# Antibody mutations against a bacterial DUF5615 domain-containing protein

How does an antibody grip a loop that offers little in the way of side chains? This site on a bacterial DUF5615 domain-containing protein includes a loop rich in glycine and alanine, with hydrophobic residues and charges of both signs close by. A binder has to cover the nonpolar surface without stranding polar groups away from water.

Target sequence: MKLLADENVHTGIIRGVRKAGYDIVFVPDIGFAGCDDKTILDYAKKHCLILLSGDKDFGCLIEFGTLWGRGKVILLRYRLINIDRVVKDIIKLLAQEKESFEDATSLIIVLSESGYRIHRQPARKR

Starting antibody Fv: VH: QITLKESGPTLVKPTQTLTLTCTFSGFSFDTSNASISWIRQPPGKALEWLASILYGGDKFYNPSLKSRLTVTKDTSKNQVVLTMTNMDPVDTATYYCARFDERKLDYWGQGTLVTVSS VL: DIQMTQSPSSLSTSVGDRVTITCRASQDIKKYLAWYQQKPGKAPKLLIYDASTLQSGVASRFSGSGSGTDFTFTISSLQPEDVATYFCQQVYGLSWTFGQGTKLEIK

Computed backbone of the complex, before any changes:
């Protein structure tokens, strides 16, 4: 599994996930700093990357179905960032849902202090 | 050792199409997240970014020049090619290719001066 | 497009002097700014990226600071080999732009 972290993910989290053995790319490192969420998600889908994002606006686009079906996404929804805790939670999620990430064409997961939830696809909207 | 070198014509007539080739070595385009960027500099003027291409083939263009630019790659030859249509004397500049990696343009070719005149 | 405004446009000073060059972005670019040195007839050379991180192999007399819209480049003690034009560049978004440059000369 390979990941793509948007610019809102703390670099300490990126380093921790990488140290745990996952290939993770930081969006600014490939020149996409400041790009819109659709461009970043389309890139992740094209290159079979799991998008790691803390962006609230991005979450709204997924919730309203605008970006549904465009890839595999982990949305971070922590009130207080503890880098070591977030890294541990991400690694646990990736291990527990490995087959889900490998088998799905689209998968959206919200990760927070209370655990994680797999978002169900909303009713089709325009 | 990482190197980049620009090649192509040094004199082009107005309305013609410019084709420049960037040949690089010392890194693998298919095993890095690096990209190749084209930048130009008119004599005595500021640098202007033109286009970039990632190893995966994703392309980005300066919006003001997008209709005139095409960037392609040939990974078997370690080459990236820039095509710029409808050349005009204001396009006279030194053209560089450079590597973008980890938020920076860290290695540059020597540049090639392209003069556009009749 | 994000405009990058450098000042001063030229500077003449003495060996050993402290040199300060500023760069202002027309919008918030966070830390995504680089500084380059260009000698006549040569390609630009990267000195600093992420506003303040020194590129490997670059002399420690060079430094950068700032974030958001206001950035500063400093040479702590000017050397004869530092005669060049210096450019800032933003790498925010998909339309990268450069400052117009600061020509540095020695009296």
């Amino acid at each position: 599994m390979k990941l793509l972290a948007d610019e809102n993910v703390h670099t300490g989290i990126i380093r921790g996930v990488r140290k745990a053995g996952y290939d993770i790319v930081f969006v600014p490192d490939i020149g996409f700093a400041g790009c819109d969420d659709k461009t970043i998600l389309d890139y992740a889908k094209k290159h079979c990357l799991i998008l790691l994002s803390g962006d609230k606006d991005f979450g709204c686009l997924i919730e309203f179905g605008t970006l549904w079906g465009r890839g595999k996404v982990i949305l971070l929804r922590y009130r207080l960032i503890n880098i070591d805790r977030v890294v541990k939670d991400i690694i646990k999620l990736l291990a527990q849902e490995k087959e889900s990430f490998e088998d799905a064409t689209s998968l959206i997961i919200v990760l927070s202090e209370s655990g994680y939830r797999i978002h169900r696809q909303p009713a089709r909207k325009r | 050792q990482i190197t980049l070198k620009e090649s192509g014509p040094t004199l082009v007539k107005p309305t013609q199409t410019l084709t420049l080739t960037c040949t690089f070595s010392g890194f693998s385009f298919d095993t890095s997240n690096a990209s190749i960027s084209w930048i130009r500099q008119p004599p005595g003027k500021a640098l202007e970014w033109l286009a970039s291409i990632l190893y995966g083939g994703d392309k980005f263009y300066n919006p003001s020049l997008k209709s005139r630019l095409t960037v392609t790659k040939d990974t078997s030859k370690n080459q990236v090619v820039l095509t710029m249509t409808n050349m005009d004397p204001v396009d006279t500049a030194t053209y560089y290719c450079a590597r973008f990696d980890e938020r920076k343009l860290d290695y540059w070719g020597q540049g090639t001066l392209v003069t556009v005149s009749s | 497009d994000i405009q990058m405004t450098q000042s001063p446009s030229s500077l003449s000073t003495s060996v050993g002097d402290r040199v300060t060059i500023t760069c202002r972005a027309s919008q918030d670019i966070k830390k995504y700014l680089a500084w380059y040195q260009q000698k006549p007839g040569k390609a630009p050379k990267l000195l600093i990226y992420d506003a303040s991180t020194l590129q490997s192999g670059v002399a420690s007399r060079f430094s950068g600071s700032g974030s958001g819209t206001d950035f500063t480049f400093t040479i702590s003690s000017l050397q004869p080999e530092d005669v060049a034009t210096y450019f800032c560049q933003q790498v925010y978004g998909l339309s990268w732009t450069f400052g117009q440059g600061t020509k540095l000369e020695i009296k």

The structures and binding effects described here may be plausible, but all are computed and none is measured. Antibody residues carry H: for the heavy chain or L: for the light chain and are numbered sequentially along each; target residues have no prefix. Each candidate is made from the best design so far and compared with it.

## Valine in place of L:Gly93

This mutation is predicted to impair binding severely. In the starting design, the CDR-L3 glycine forms a backbone-to-backbone hydrogen bond with Ala33. With valine, the complex cannot be modelled reliably. A side chain may obstruct the close approach of the backbones, or disturb a conformation that glycine adopts easily. Glycine stays.

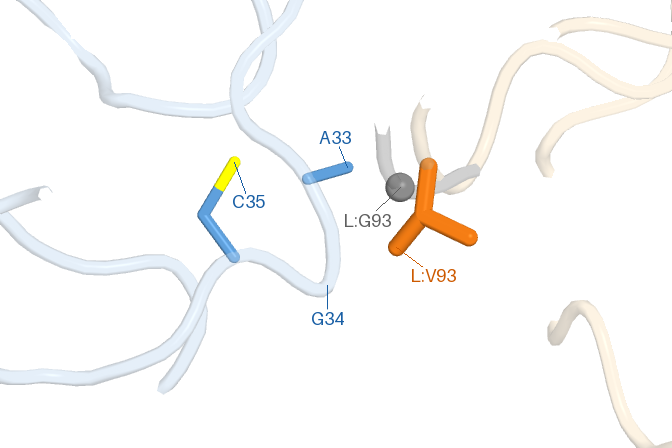
Valine (orange) in place of L:Gly93 (gray), laid onto the earlier design's pose, with target residues Ala33, Gly34 and Cys35 in blue. The close-ups each come from a single predicted structure, whose polar contacts are dashed; the description keeps to bonds found in a majority of the models.

## Asparagine in place of H:Phe60

Predicted binding is improved. The CDR-H2 phenylalanine rests against Phe32, which asparagine only grazes, and H:Glu102 now sits near the like-charged Asp29. Neither change explains a gain, though a smaller, polar residue may suit the local surroundings better. H:Asn60 is carried forward.

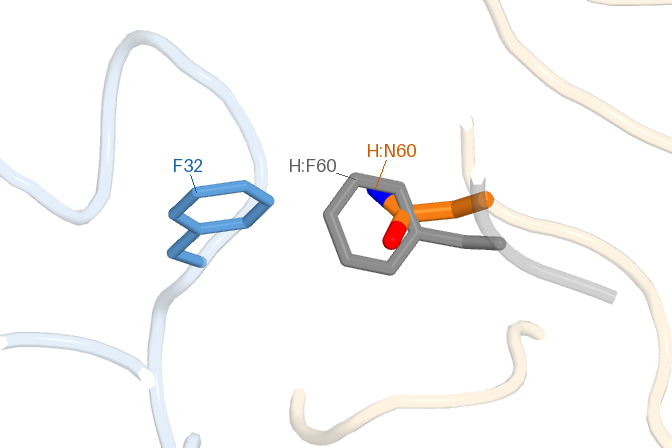
Asparagine in place of H:Phe60, beside target Phe32.

## Isoleucine in place of H:Phe100

The calculation strongly disfavors this candidate. The CDR-H3 phenylalanine lies against Ile30 and Gly31, and isoleucine leaves no trustworthy binding arrangement. Both residues are hydrophobic, so shape probably matters: a flat ring can cover the exposed backbone of a glycine more readily than a short, branched chain can. The ring is retained.

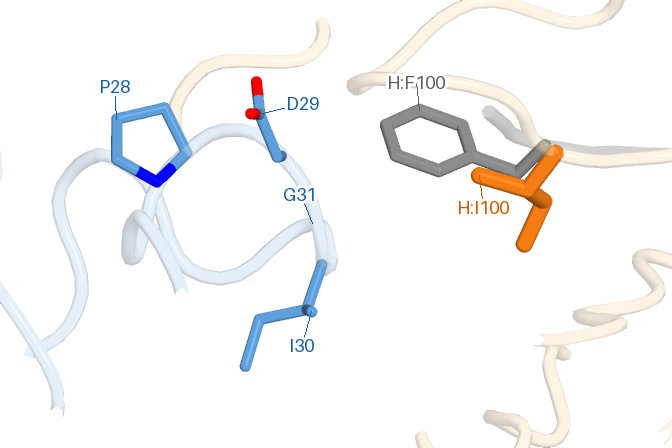
Isoleucine in place of H:Phe100, overlaid on the earlier pose, with target Pro28, Asp29, Ile30 and Gly31.

## Isoleucine in place of L:Tyr92

Predicted binding is reduced. This CDR-L3 tyrosine spans Ala33 and Gly34, whereas isoleucine reaches only Gly34. Elsewhere, H:Phe100 loses its contact with Ile30. Thinner coverage of the target loop is a likely cause, and the mutation is dropped.

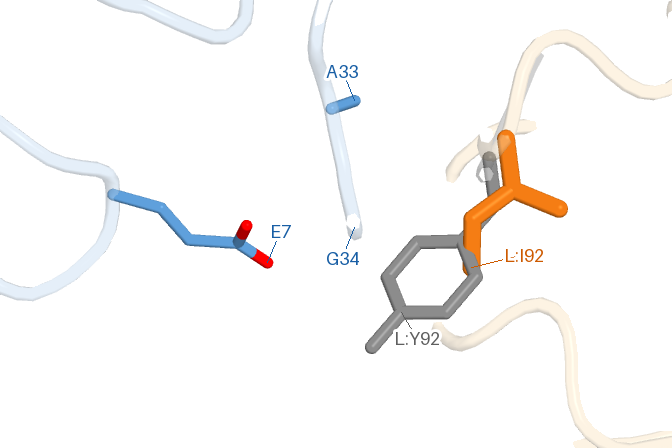
Isoleucine in place of L:Tyr92, with target Glu7, Ala33 and Gly34.

## Histidine in place of L:Gly93

Histidine is predicted to impair binding. It touches Gly34, but the backbone hydrogen bond to Ala33 disappears, and H:Phe100 shifts from Ile30 and Gly31 to Asp29. Taken with the valine result, this suggests that added bulk here changes how the target loop is seated. The best design so far keeps its glycine.

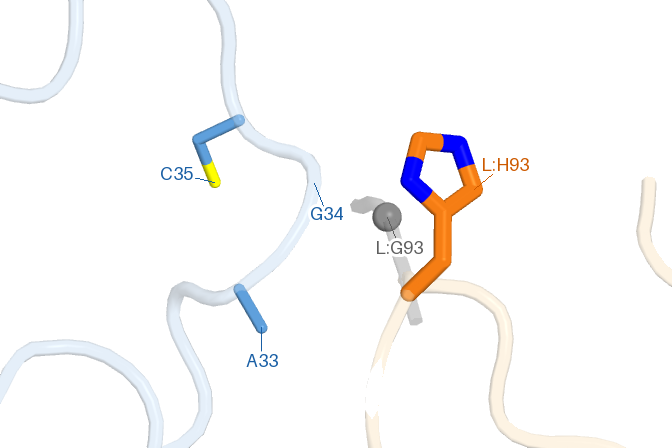
Histidine in place of L:Gly93, near target Ala33, Gly34 and Cys35.

## Isoleucine in place of L:Val91

This candidate is favored by the calculation. Both residues make only glancing contact with Ala33, so direct packing does not explain it. The extra carbon may help support CDR-L3. H:Glu102 also no longer brings its charge near Asp29, although that proximity accompanies the earlier gain with H:Asn60 and is thus a doubtful explanation. L:Ile91 joins H:Asn60 in the best design so far.

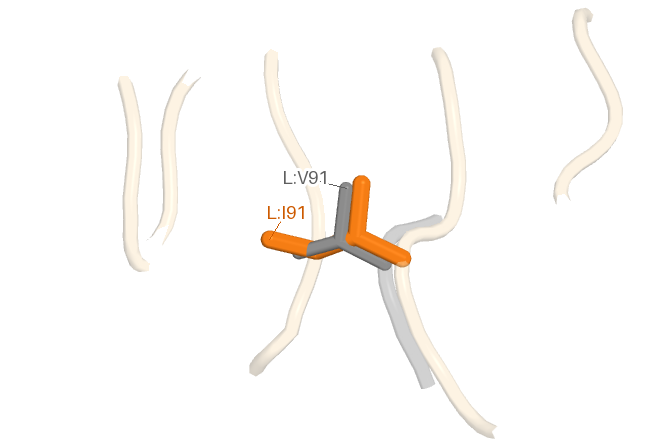
Isoleucine in place of L:Val91, with no target residue close enough to be drawn.

## Methionine in place of L:Tyr32

Predicted binding is greatly reduced. The CDR-L1 tyrosine sits against Pro28 and Ala33, while the methionine variant cannot be placed on the target with confidence. Aromatic rings often stack well on proline, and a flexible thioether presumably cannot supply the same broad, rigid face. Tyrosine stays.

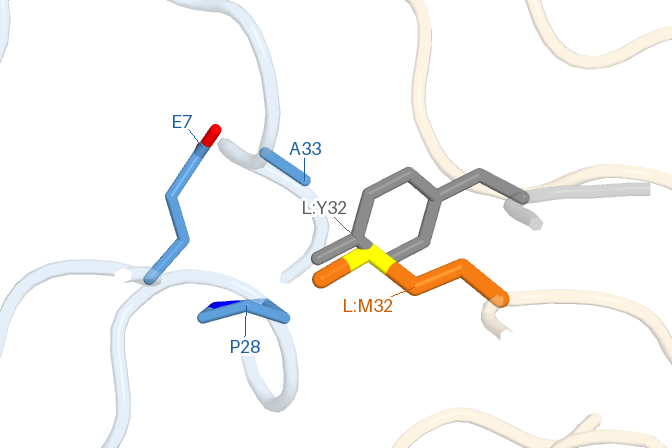
Methionine in place of L:Tyr32, superimposed on the earlier pose, with target Glu7, Pro28 and Ala33.

## Phenylalanine in place of H:Tyr55

Predicted binding is essentially unchanged. This CDR-H2 tyrosine only brushes Val25, Ile30 and Tyr43, and phenylalanine makes no consistent target contact. Meanwhile, H:Asn33 gains contact with Ile30 and H:Leu54 loses contact with Phe32. The hydroxyl seems to contribute little overall, and the mutation is not carried forward.

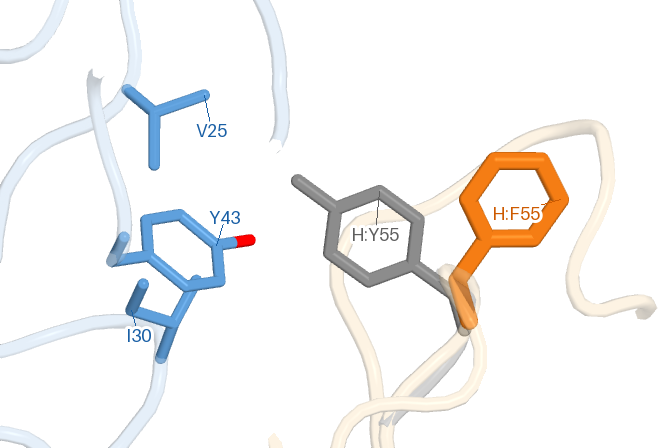
Phenylalanine in place of H:Tyr55, with target Val25, Ile30 and Tyr43.

## Leucine in place of L:Tyr92

Leucine is disfavored by the calculation. Like isoleucine, it keeps the contact with Gly34 and gives up Ala33. A new hydrogen bond from L:Tyr32 to Glu7 apparently does not compensate. Since both aliphatic shapes lose the same contact, the reach of the tyrosine ring probably matters, and it is kept.

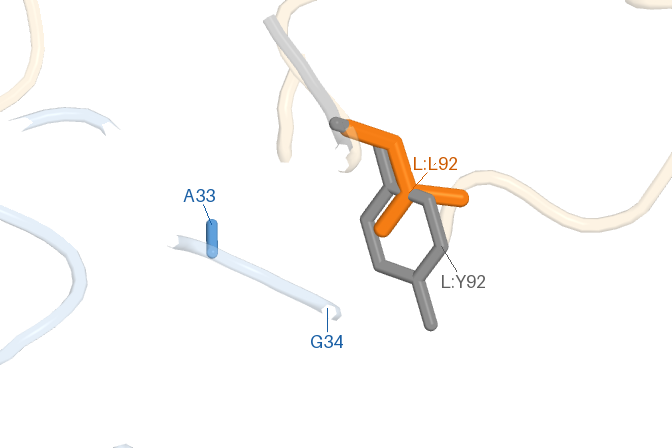
Leucine in place of L:Tyr92, beside target Ala33 and Gly34.

## Aspartate in place of H:Glu102

Shortening this CDR-H3 side chain is predicted to impair binding. Glutamate lies against Asp29, and their backbones share a hydrogen bond. Aspartate loses both interactions and puts its negative charge near that of Asp29. The shorter chain may leave the carboxylate less freedom to turn away. Glutamate remains.

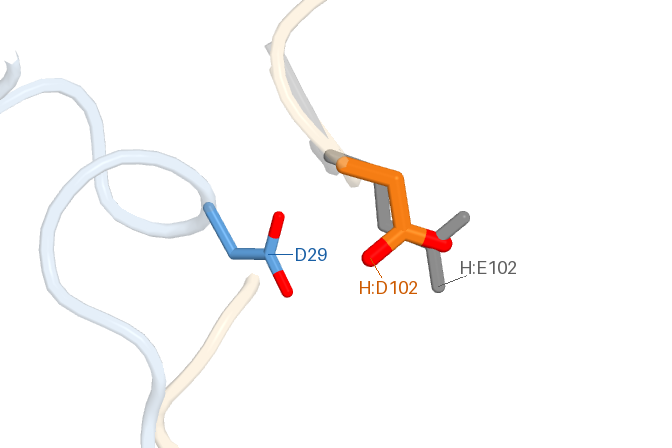
Aspartate in place of H:Glu102, next to target Asp29.

## Methionine in place of H:Asp58

Predicted binding is reduced. The CDR-H2 aspartate touches Tyr43 and His47, forms a salt bridge with Lys46 and hydrogen bonds to His47. Methionine trades all this for contact with Phe32. Its neighbors adjust too: H:Tyr55 gains contact with Ile30 and a backbone hydrogen bond to Tyr43, while H:Leu54 loses touch with both. Nonpolar contact seems a poor substitute for the charge pairing on this helix, so aspartate stays.

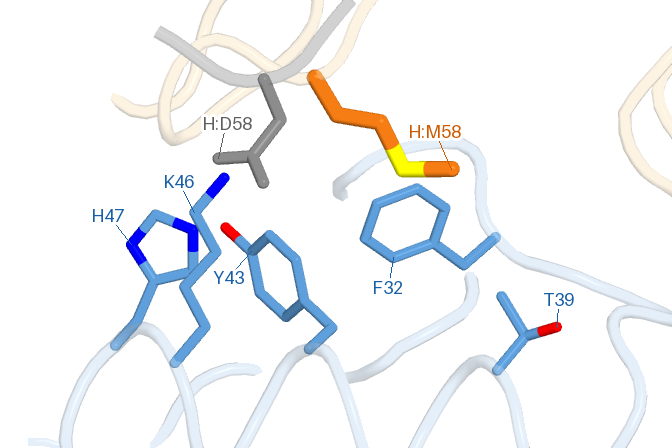
Methionine in place of H:Asp58, with target Phe32, Thr39, Tyr43, Lys46 and His47.

## Threonine in place of H:Gly56

This mutation is predicted to improve binding. Glycine at this CDR-H2 position scarcely reaches His47, whereas threonine settles against it, with no contact changes elsewhere. The small side chain plausibly fills unused space beside the imidazole ring. The best design so far now carries H:Thr56, H:Asn60 and L:Ile91.

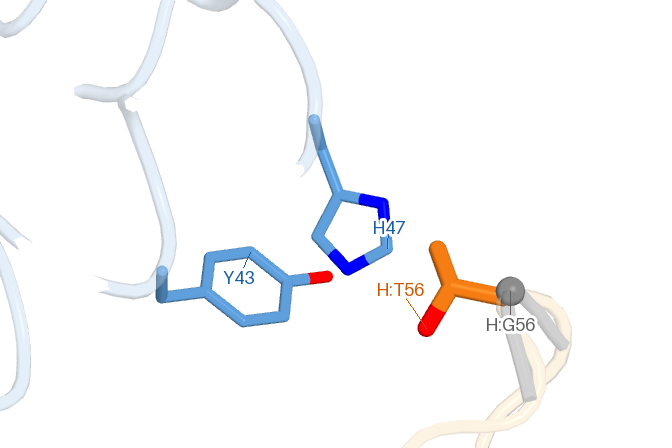
Threonine in place of H:Gly56, near target Tyr43 and His47.

## Aspartate in place of H:Leu54

The calculation heavily disfavors aspartate here. The CDR-H2 leucine nestles among Ile30, Phe32 and Tyr43, and no dependable model of the complex emerges after the change. Aspartate is similar in shape, but burying its charge in this hydrophobic patch would probably mean shedding water with no countercharge in return. Leucine is retained.

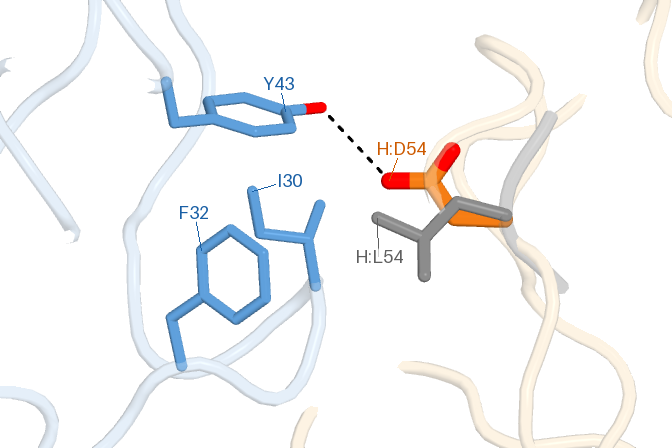
Aspartate in place of H:Leu54, laid onto the earlier pose, with target Ile30, Phe32 and Tyr43.

## Glycine in place of H:Arg103

Predicted binding is about the same. The CDR-H3 arginine touches Pro28 and Asp29 and forms a salt bridge with the latter. Glycine instead makes a backbone-to-backbone hydrogen bond with Asp29, while H:Glu102 loses its packing against that residue. The new bond may offset the losses, or the salt bridge may be worth little in competition with water. With no clear gain, arginine stays.

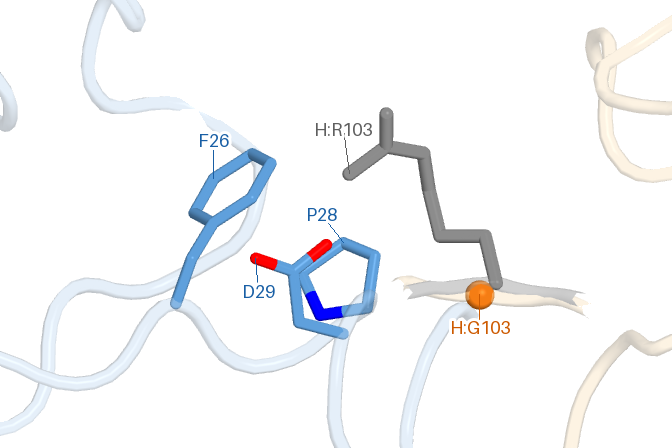
Glycine in place of H:Arg103, with target Phe26, Pro28 and Asp29.

## Threonine in place of H:Glu102

The calculation shows no clear preference. Threonine preserves both the backbone hydrogen bond and the packing that glutamate makes with Asp29. Set beside the aspartate result, this suggests that keeping those contacts matters more than keeping an acid. The mutation is not adopted.

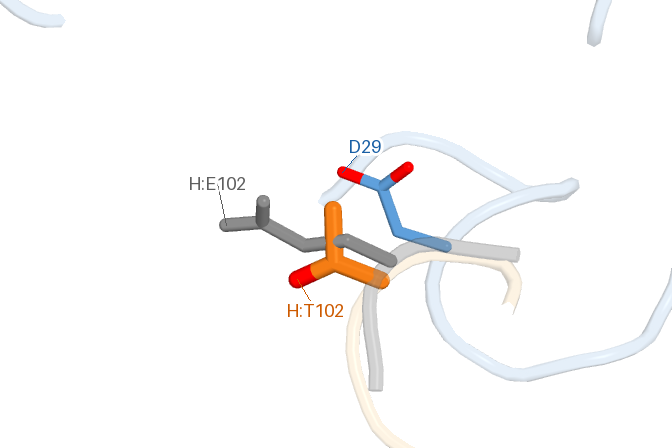
Threonine in place of H:Glu102, beside target Asp29.

## Phenylalanine in place of H:Asn60

Restoring the starting residue is predicted to impair binding. Phenylalanine regains close contact with Phe32, which asparagine hardly meets, so the contacts again fail to explain the ranking. The preference nevertheless holds with H:Thr56 and L:Ile91 present, and asparagine is kept.

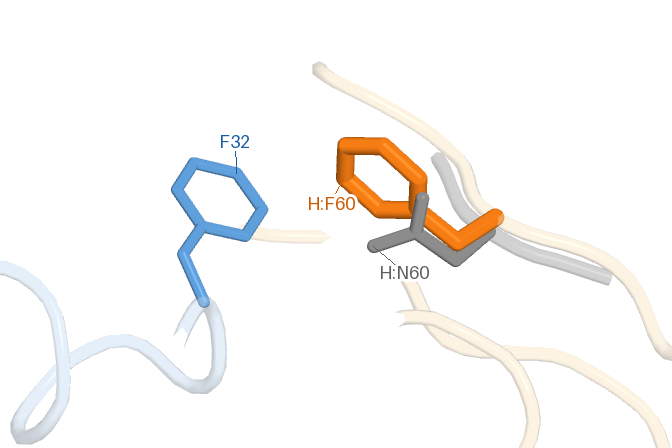
Phenylalanine in place of H:Asn60, next to target Phe32.

## Arginine in place of H:Glu102

Reversing the charge leaves predicted binding roughly unchanged. Arginine maintains the backbone hydrogen bond and packing with Asp29, but forms no salt bridge to it. Glutamate, threonine and arginine therefore fare alike, which points to backbone placement as the main job of this position. The best design so far keeps glutamate.

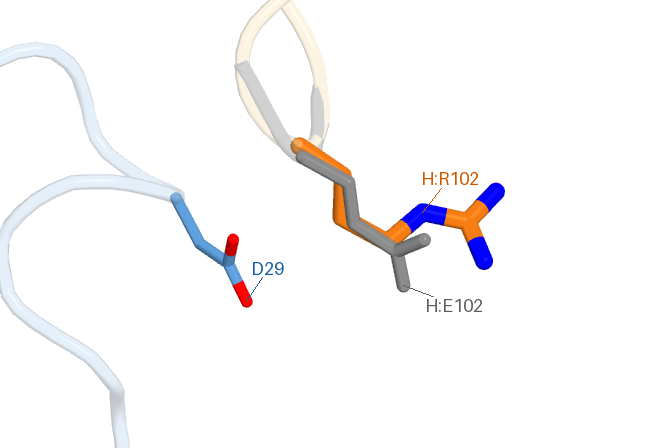
Arginine in place of H:Glu102, with target Asp29.

## The resulting design and what the target wants

The best design overall has threonine in place of H:Gly56, asparagine in place of H:Phe60 and isoleucine in place of L:Val91. Its predicted binding is greatly improved over the start, and its interface is modelled with confidence.

Final sequence: VH: QITLKESGPTLVKPTQTLTLTCTFSGFSFDTSNASISWIRQPPGKALEWLASILYTGDKNYNPSLKSRLTVTKDTSKNQVVLTMTNMDPVDTATYYCARFDERKLDYWGQGTLVTVSS VL: DIQMTQSPSSLSTSVGDRVTITCRASQDIKKYLAWYQQKPGKAPKLLIYDASTLQSGVASRFSGSGSGTDFTFTISSLQPEDVATYFCQQIYGLSWTFGQGTKLEIK

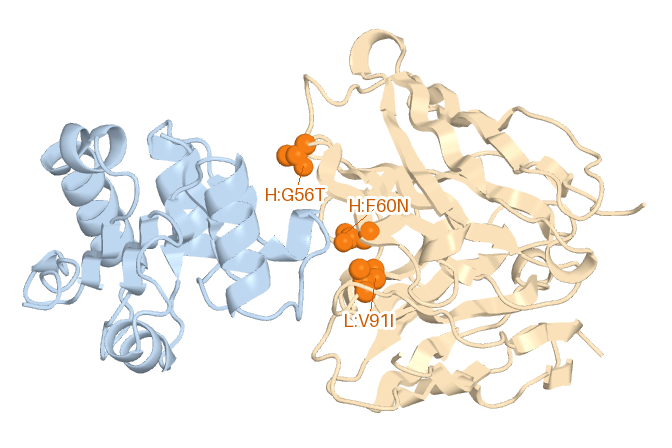
The whole final complex, with the target in pale blue, the antibody in pale orange and the side chains that differ from the start as orange spheres.

Along the stretch from Pro28 to Cys35, the predictions favor aromatic faces and a close backbone approach. H:Phe100 covers Ile30 and Gly31, L:Tyr32 covers Pro28 and Ala33, and L:Tyr92 covers Ala33 and Gly34, while L:Gly93 bonds to the backbone of Ala33. L:Leu94 and L:Trp96 add nonpolar contact and L:Lys30 pairs with Glu7, though no candidate tests these positions.

In CDR-H2, the predictions favor hydrophobic H:Leu54 against Ile30, Phe32 and Tyr43, acidic H:Asp58 facing Lys46 and His47, and the small side chain of H:Thr56 beside His47. They also prefer H:Asn60 and L:Ile91, for reasons the target contacts leave unclear. Near Asp29 there is more latitude, since the replacements for H:Glu102 and H:Arg103 that bond to its backbone are tolerated.

The changes to avoid, by these calculations, are nonaromatic replacements for H:Phe100, L:Tyr32 or L:Tyr92, added bulk at L:Gly93, loss of the acid at H:Asp58, and aspartate in place of either H:Leu54 or H:Glu102.